# Nanobody design against a bacterial methylated-DNA-[protein]-cysteine S-methyltransferase DNA binding domain-containing protein

Target sequence: MSPLRTALYNTIRLIPRGKVATYGILAKHFHTSPRAIASMLAANTLLDTYPCYRIIHTDGRIGGYREWTEEKIRRLYADGIKTVWGKIDLWKHEFTKF

Starting nanobody (the binder), numbered sequentially along the chain: EVQLVESGGGLVQPGGSLRLSCTTSTSLLRFNTVGWYRQAPGKQRELVASISRGGRAHYADSMKGRFTISRDNARNTVFLEMNNLTTEDTAVYYCNALRIGPGLDVSAYWGQGTQVTVSS

The two are predicted to dock like this:
Amino acid sequence: MSPLRTALYNTIRLIPRGKVATYGILAKHFHTSPRAIASMLAANTLLDTYPCYRIIHTDGRIGGYREWTEEKIRRLYADGIKTVWGKIDLWKHEFTKF
Amino acid sequence: EVQLVESGGGLVQPGGSLRLSCTTSTSLLRFNTVGWYRQAPGKQRELVASISRGGRAHYADSMKGRFTISRDNARNTVFLEMNNLTTEDTAVYYCNALRIGPGLDVSAYWGQGTQVTVSS
Repeated sequence: MSPLRTALYNTIRLIPRGKVATYGILAKHFHTSPRAIASMLAANTLLDTYPCYRIIHTDGRIGGYREWTEEKIRRLYADGIKTVWGKIDLWKHEFTKF
Repeated sequence: EVQLVESGGGLVQPGGSLRLSCTTSTSLLRFNTVGWYRQAPGKQRELVASISRGGRAHYADSMKGRFTISRDNARNTVFLEMNNLTTEDTAVYYCNALRIGPGLDVSAYWGQGTQVTVSS
């Protein structure tokens, strides 16, 4: 696992249950693109250790592809995070203290 | 009215096995996912395993290799096979079903829970 991917995975551990972060804020933190962040997070197989399902789009959309979107929703639901019209309320749930 | 009924809990010695069942009052195909949560005394409820409508299983990292989730659509039943149980697995186990609408809004349905106690 690359040093950048390792750093990213350890950084998302800072996001507490009930909170989310955006691809955009992580991209700024690591001086890379949101697409690069998404690609590195897609390789994660340890979802409890590295909660990549807590990373969503800047506009509050869940993101992800097909079955991953449903799994993401299910895990966010387990965290106590509800969607309204397919979006998460970032005023309530956003975590930015990286 | 959607109802989920768990069964199969009980007292078991460390190293033992249990099979939990969750029977739904409607077709399992109406739900995007069905899964199992557990809550031990003094702890937050945690996801154990889930299974999608298409049969794809997902497990909490600590449960991999010991627990197996499966579904029987004909009997509207989801199973959790639990092996090599330890005292740390003692909890109330809850069945949960999620229906995810076109707008990605979630309707959630819960069973009443079944106690699993691992004790020597």

Every structure and effect described here was computed by prediction, and none was measured.

## Round 1: I100M

I100M changed a binder CDR3 residue that rested against target E70 and I73. The variant ranked level with the starting design, which remained the reference. Methionine kept both contacts, so either hydrophobic side chain seemed able to cover this patch.

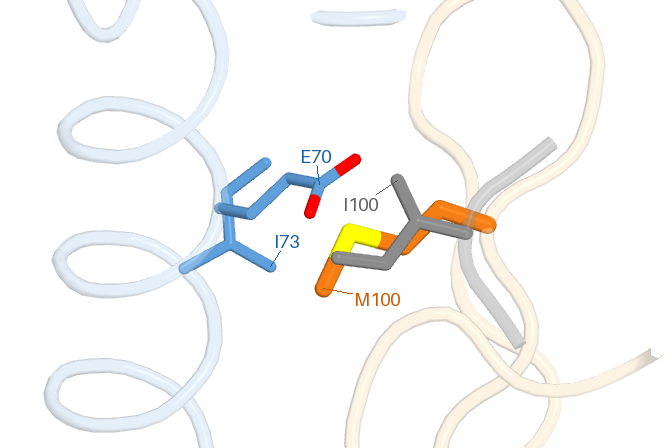
I100M beside target E70 and I73, with the old side chain gray, the new one orange and target residues blue. The close-ups each come from a single predicted structure, whose polar contacts are dashed; the description keeps to bonds found in a majority of the models.

## Round 2: G103Y

G103Y added an aromatic ring in CDR3, where glycine formed a backbone-to-backbone hydrogen bond with target G86. The ranking was essentially unchanged, and glycine stayed. Tyrosine preserved the bond and leaned on target W85, an extra contact that brought no evident benefit.

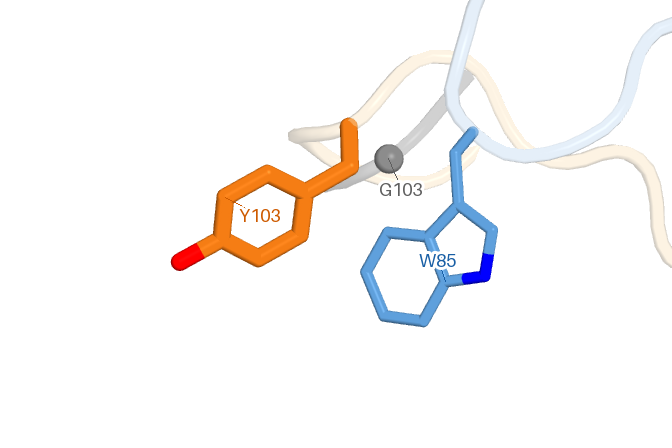
G103Y with target W85.

## Round 3: L104V

L104V shortened a CDR3 residue that touched target I73 and hydrogen-bonded through its backbone to target T83. It ranked worse and was dropped. No reliable binding pose emerged. Valine, which branches close to the backbone, may have been too short to reach I73.

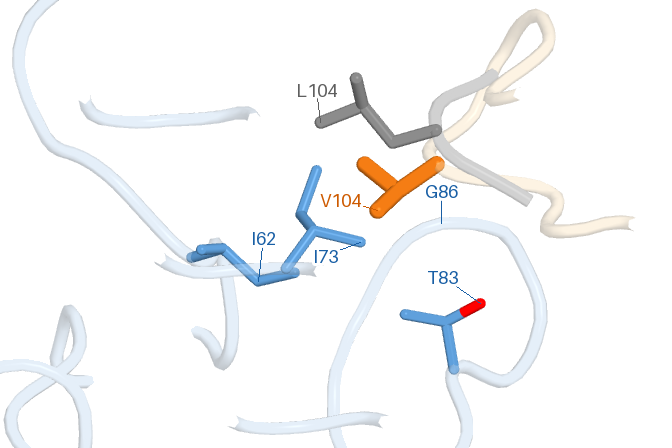
L104V among target I62, I73, T83 and G86.

## Round 4: L98A and I100Y

Two CDR3 edits came together: L98A, where leucine lay against target R74 and Y77, and I100Y, where isoleucine met target E70 and I73. The pair ranked far worse and was discarded. The binder's placement became uncertain. Lost packing at 98 or crowding at 100 could have been responsible.

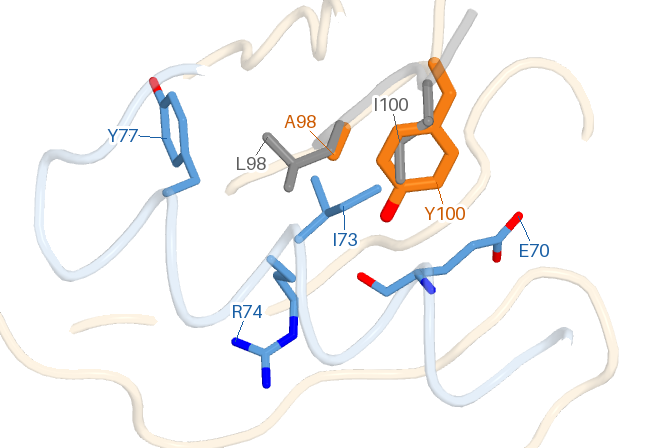
L98A and I100Y laid onto the earlier design's pose, with target E70, I73, R74 and Y77.

## Round 5: I100V

I100V removed one carbon from the binder side chain touching target E70 and I73. This ranked worse, so isoleucine stayed. The pose was unreliable, but the contrast with methionine suggested that the position needed more reach than valine offered.

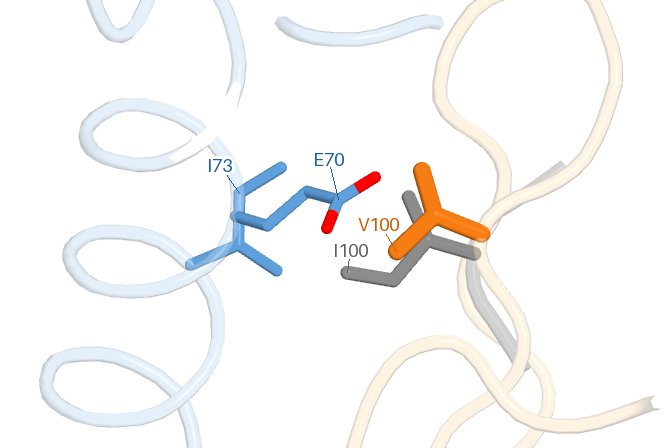
I100V next to target E70 and I73.

## Round 6: D105G and A108I

In CDR3, D105G removed a side chain that hydrogen-bonded to the backbone of target W85, while A108I enlarged one that sat against target Y77. Together they ranked worse, and neither was kept. With no dependable pose, the cost could not be assigned to the missing bond, a looser loop or the added bulk.

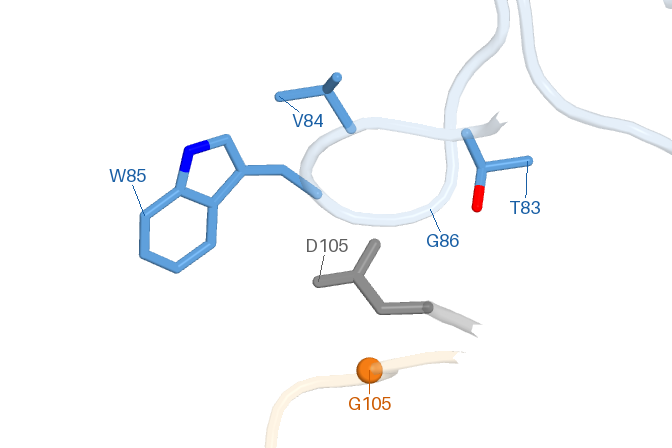
D105G near target T83, V84, W85 and G86.

## Round 7: L104I and V106I

L104I reshaped the CDR3 leucine contacting target I73 and T83, and V106I lengthened the valine lying on target Y77. The variant ranked worse than the reference and was set aside. Its pose was uncertain. Isoleucine shares valine's early branch, which may have suited position 104 poorly, although V106I could also have contributed.

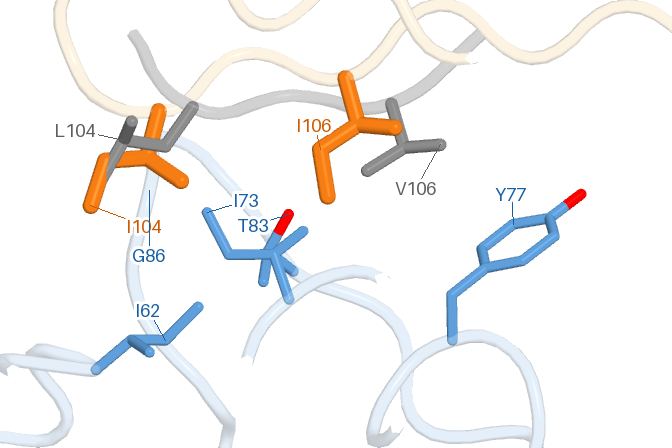
L104I and V106I with target I62, I73, Y77, T83 and G86.

## Round 8: L104M

L104M put an unbranched chain in place of the same leucine, beside target I73 and T83. The ranking held steady, and the reference was unchanged. Methionine retained the I73 contact and the backbone bond to T83, and also reached target I62 and T69. The site apparently had room for a longer, flexible chain.

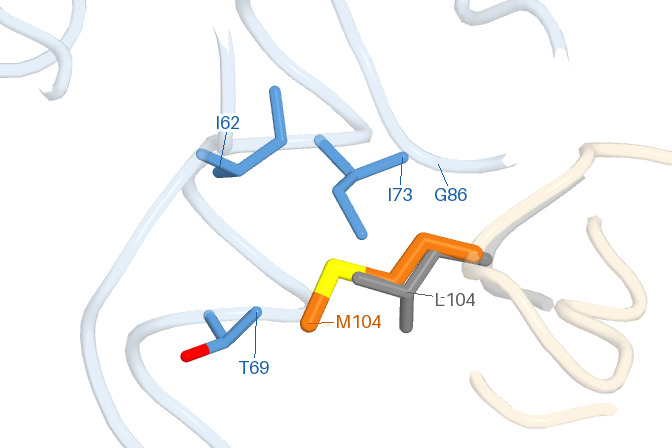
L104M among target I62, T69, I73 and G86.

## Round 9: L98A

L98A alone trimmed the binder leucine resting on target R74 and Y77. The result ranked far worse and was not kept. No trustworthy pose remained, probably because alanine could not cover the arginine's stem and the tyrosine ring. This edit was enough to account for round 4, leaving the effect of I100Y unknown.

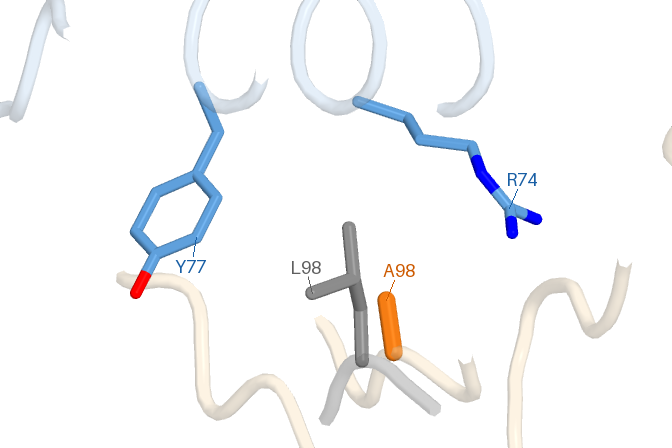
L98A with target R74 and Y77.

## Round 10: S52H and G54R

S52H and G54R enlarged two CDR2 residues that had no consistent contact with the target. The pair ranked better and became the reference.

H52 nestled against target E67 and E70 and hydrogen-bonded to both, whereas R54 only grazed E67. Elsewhere, binder Y37 gained a hydrogen bond to target R74, and binder R56 lost its salt bridge to E67. Histidine's ability to donate hydrogen bonds to this acidic helix was a plausible source of the gain, though the edits were not separated.

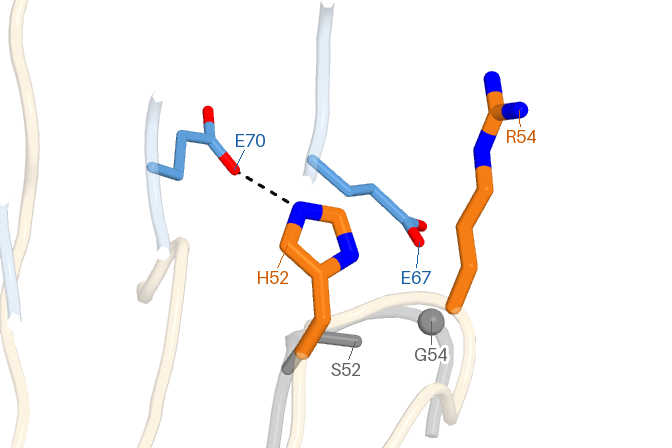
S52H and G54R with target E67 and E70.

## Round 11: A108K

A108K placed a long, charged side chain where the binder's alanine met target Y77. It ranked worse, and alanine was retained. Lysine found no stable partner, and binder L98 also lost touch with Y77. A small residue seemed to fit best beside this ring, consistent with round 6.

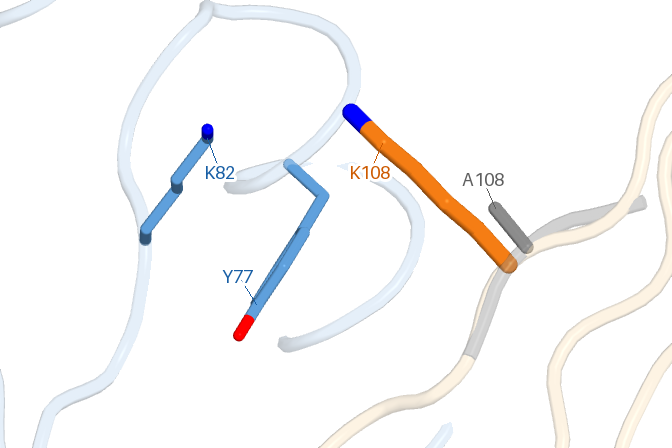
A108K near target Y77 and K82.

## Round 12: H52N

H52N replaced the CDR2 histidine that touched and hydrogen-bonded to target E67 and E70. The design ranked worse, so H52 stayed. Asparagine merely brushed E67, and two other hydrogen bonds disappeared: binder Y37 to target R74, and binder D61 to the backbone of target L47. Like the original serine, asparagine was probably too small to span the glutamates.

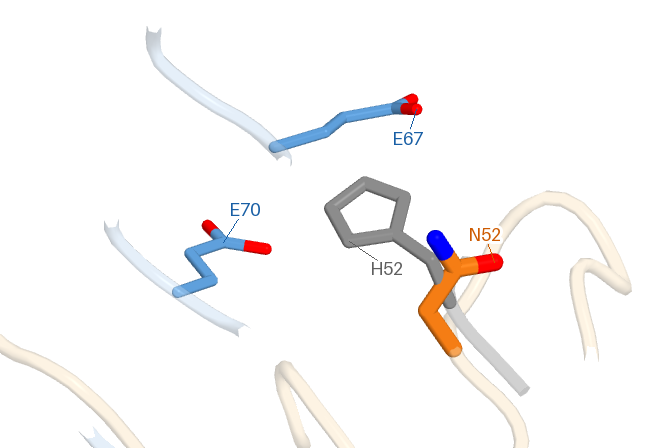
H52N beside target E67 and E70.

## Round 13: L104K

L104K introduced a positive charge at the CDR3 leucine that contacted target I73 and T83. This variant ranked better and took over as the reference. Lysine kept the I73 contact and the backbone bond to T83, and added packing against target G86. Its unbranched stem probably fitted much as methionine had. No salt bridge appeared, and the contacts did not fully explain its advantage.

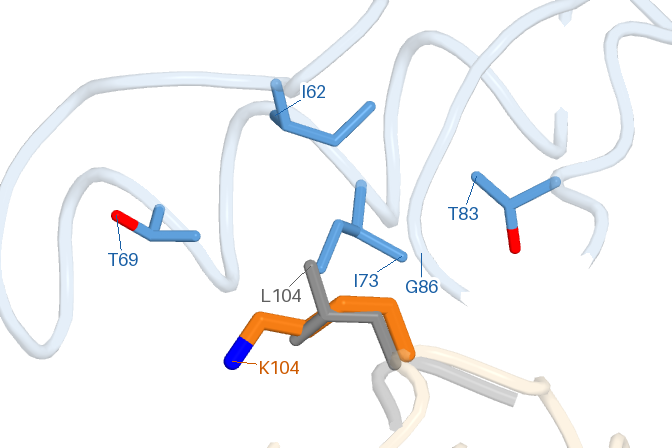
L104K among target I62, T69, I73, T83 and G86.

## Round 14: N32F and S50A

N32F replaced a CDR1 asparagine that touched and hydrogen-bonded to target E70. S50A removed the hydroxyl from a CDR2 serine that bonded to target E71 and lay against R74. The combination ranked far worse and was abandoned. No pose could be trusted. Both edits removed a polar partner for a glutamate, a likely cost, but their shares were unknown.

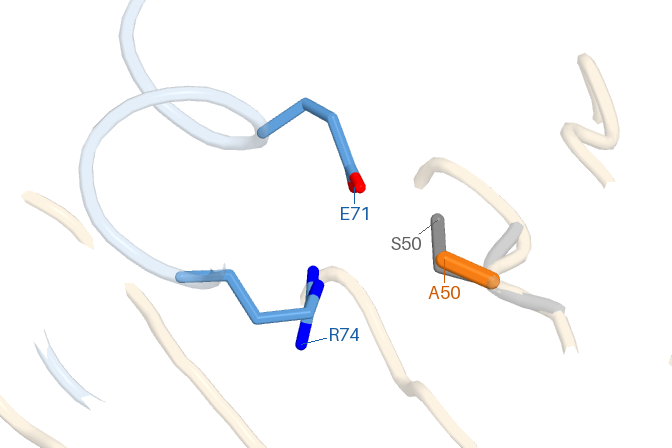
S50A with target E71 and R74.

## Round 15: N96S

N96S shortened a CDR3 residue that, in the reference, hydrogen-bonded to target R74 through both backbone and side chain. It ranked far worse, and asparagine stayed. Serine made no lasting target contact. Binder T33 also lost its hydrogen bonds to R74, and binder L47 no longer touched target R75. N96 therefore appeared to support a wider network around the arginine.

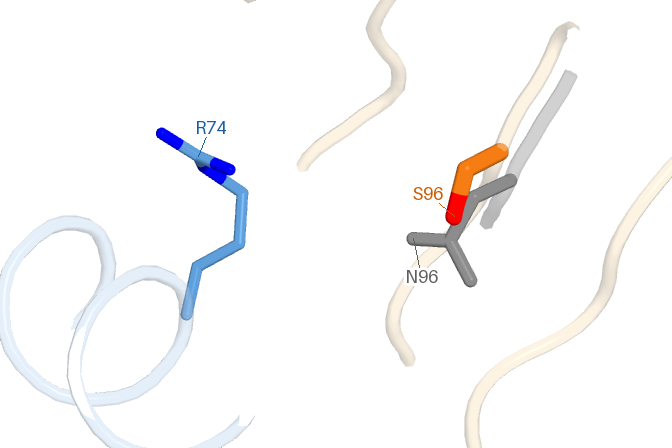
N96S with target R74.

## Round 16: H58F

H58F exchanged a CDR2 histidine lying against target E71 for a nonpolar ring. The variant ranked far better and became the reference. Phenylalanine kept the E71 contact and added one with target W68. Hydrophobic packing against the tryptophan was the likely reason.

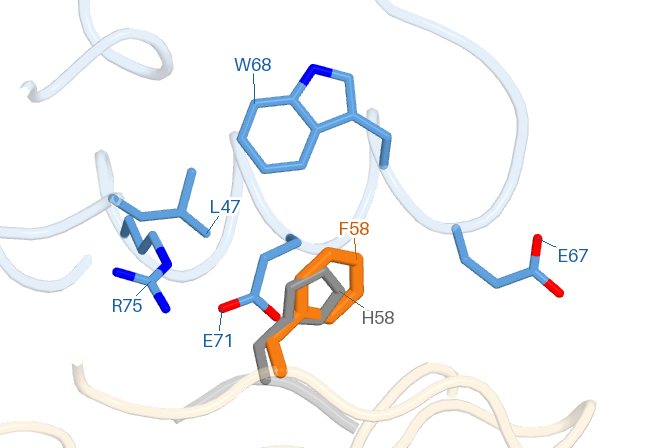
H58F among target L47, E67, W68, E71 and R75.

## Final design and what the predictions favored

The best design came from round 16 and carried S52H, G54R, H58F and L104K. It ranked far better than the start and had a confidently predicted interface.

Final sequence: EVQLVESGGGLVQPGGSLRLSCTTSTSLLRFNTVGWYRQAPGKQRELVASIHRRGRAFYADSMKGRFTISRDNARNTVFLEMNNLTTEDTAVYYCNALRIGPGKDVSAYWGQGTQVTVSS

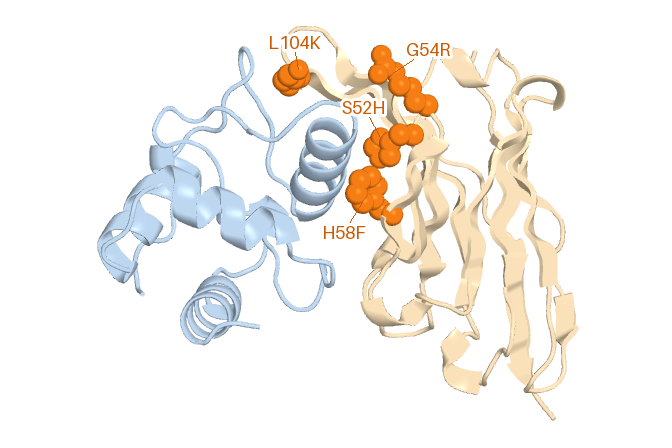
The final complex, with the target pale blue, the binder pale orange and side chains that differ from the start as orange spheres.

The predictions favored a binder that gripped the target helix running from E67 to A78. Target R74 was central, hydrogen-bonded by binder T33, Y37 and N96 and flanked by binder L47 and L98. Target E70 and E71 suited hydrogen-bond donors, supplied by binder N32, S50 and H52, while target W68 suited a nonpolar aromatic at binder position 58. At the edges, binder Q44, D61, K64 and G103 hydrogen-bonded to target loops.

Along target I73, the predictions favored isoleucine or methionine at binder position 100 and a long chain without an early branch at 104, where lysine ranked best. Beside target Y77, they favored keeping the small binder residues V106 and A108. The changes to avoid were shrinking binder H52, N96, L98, I100 or L104, placing lysine at 108, and removing the polar groups at 32 and 50 together.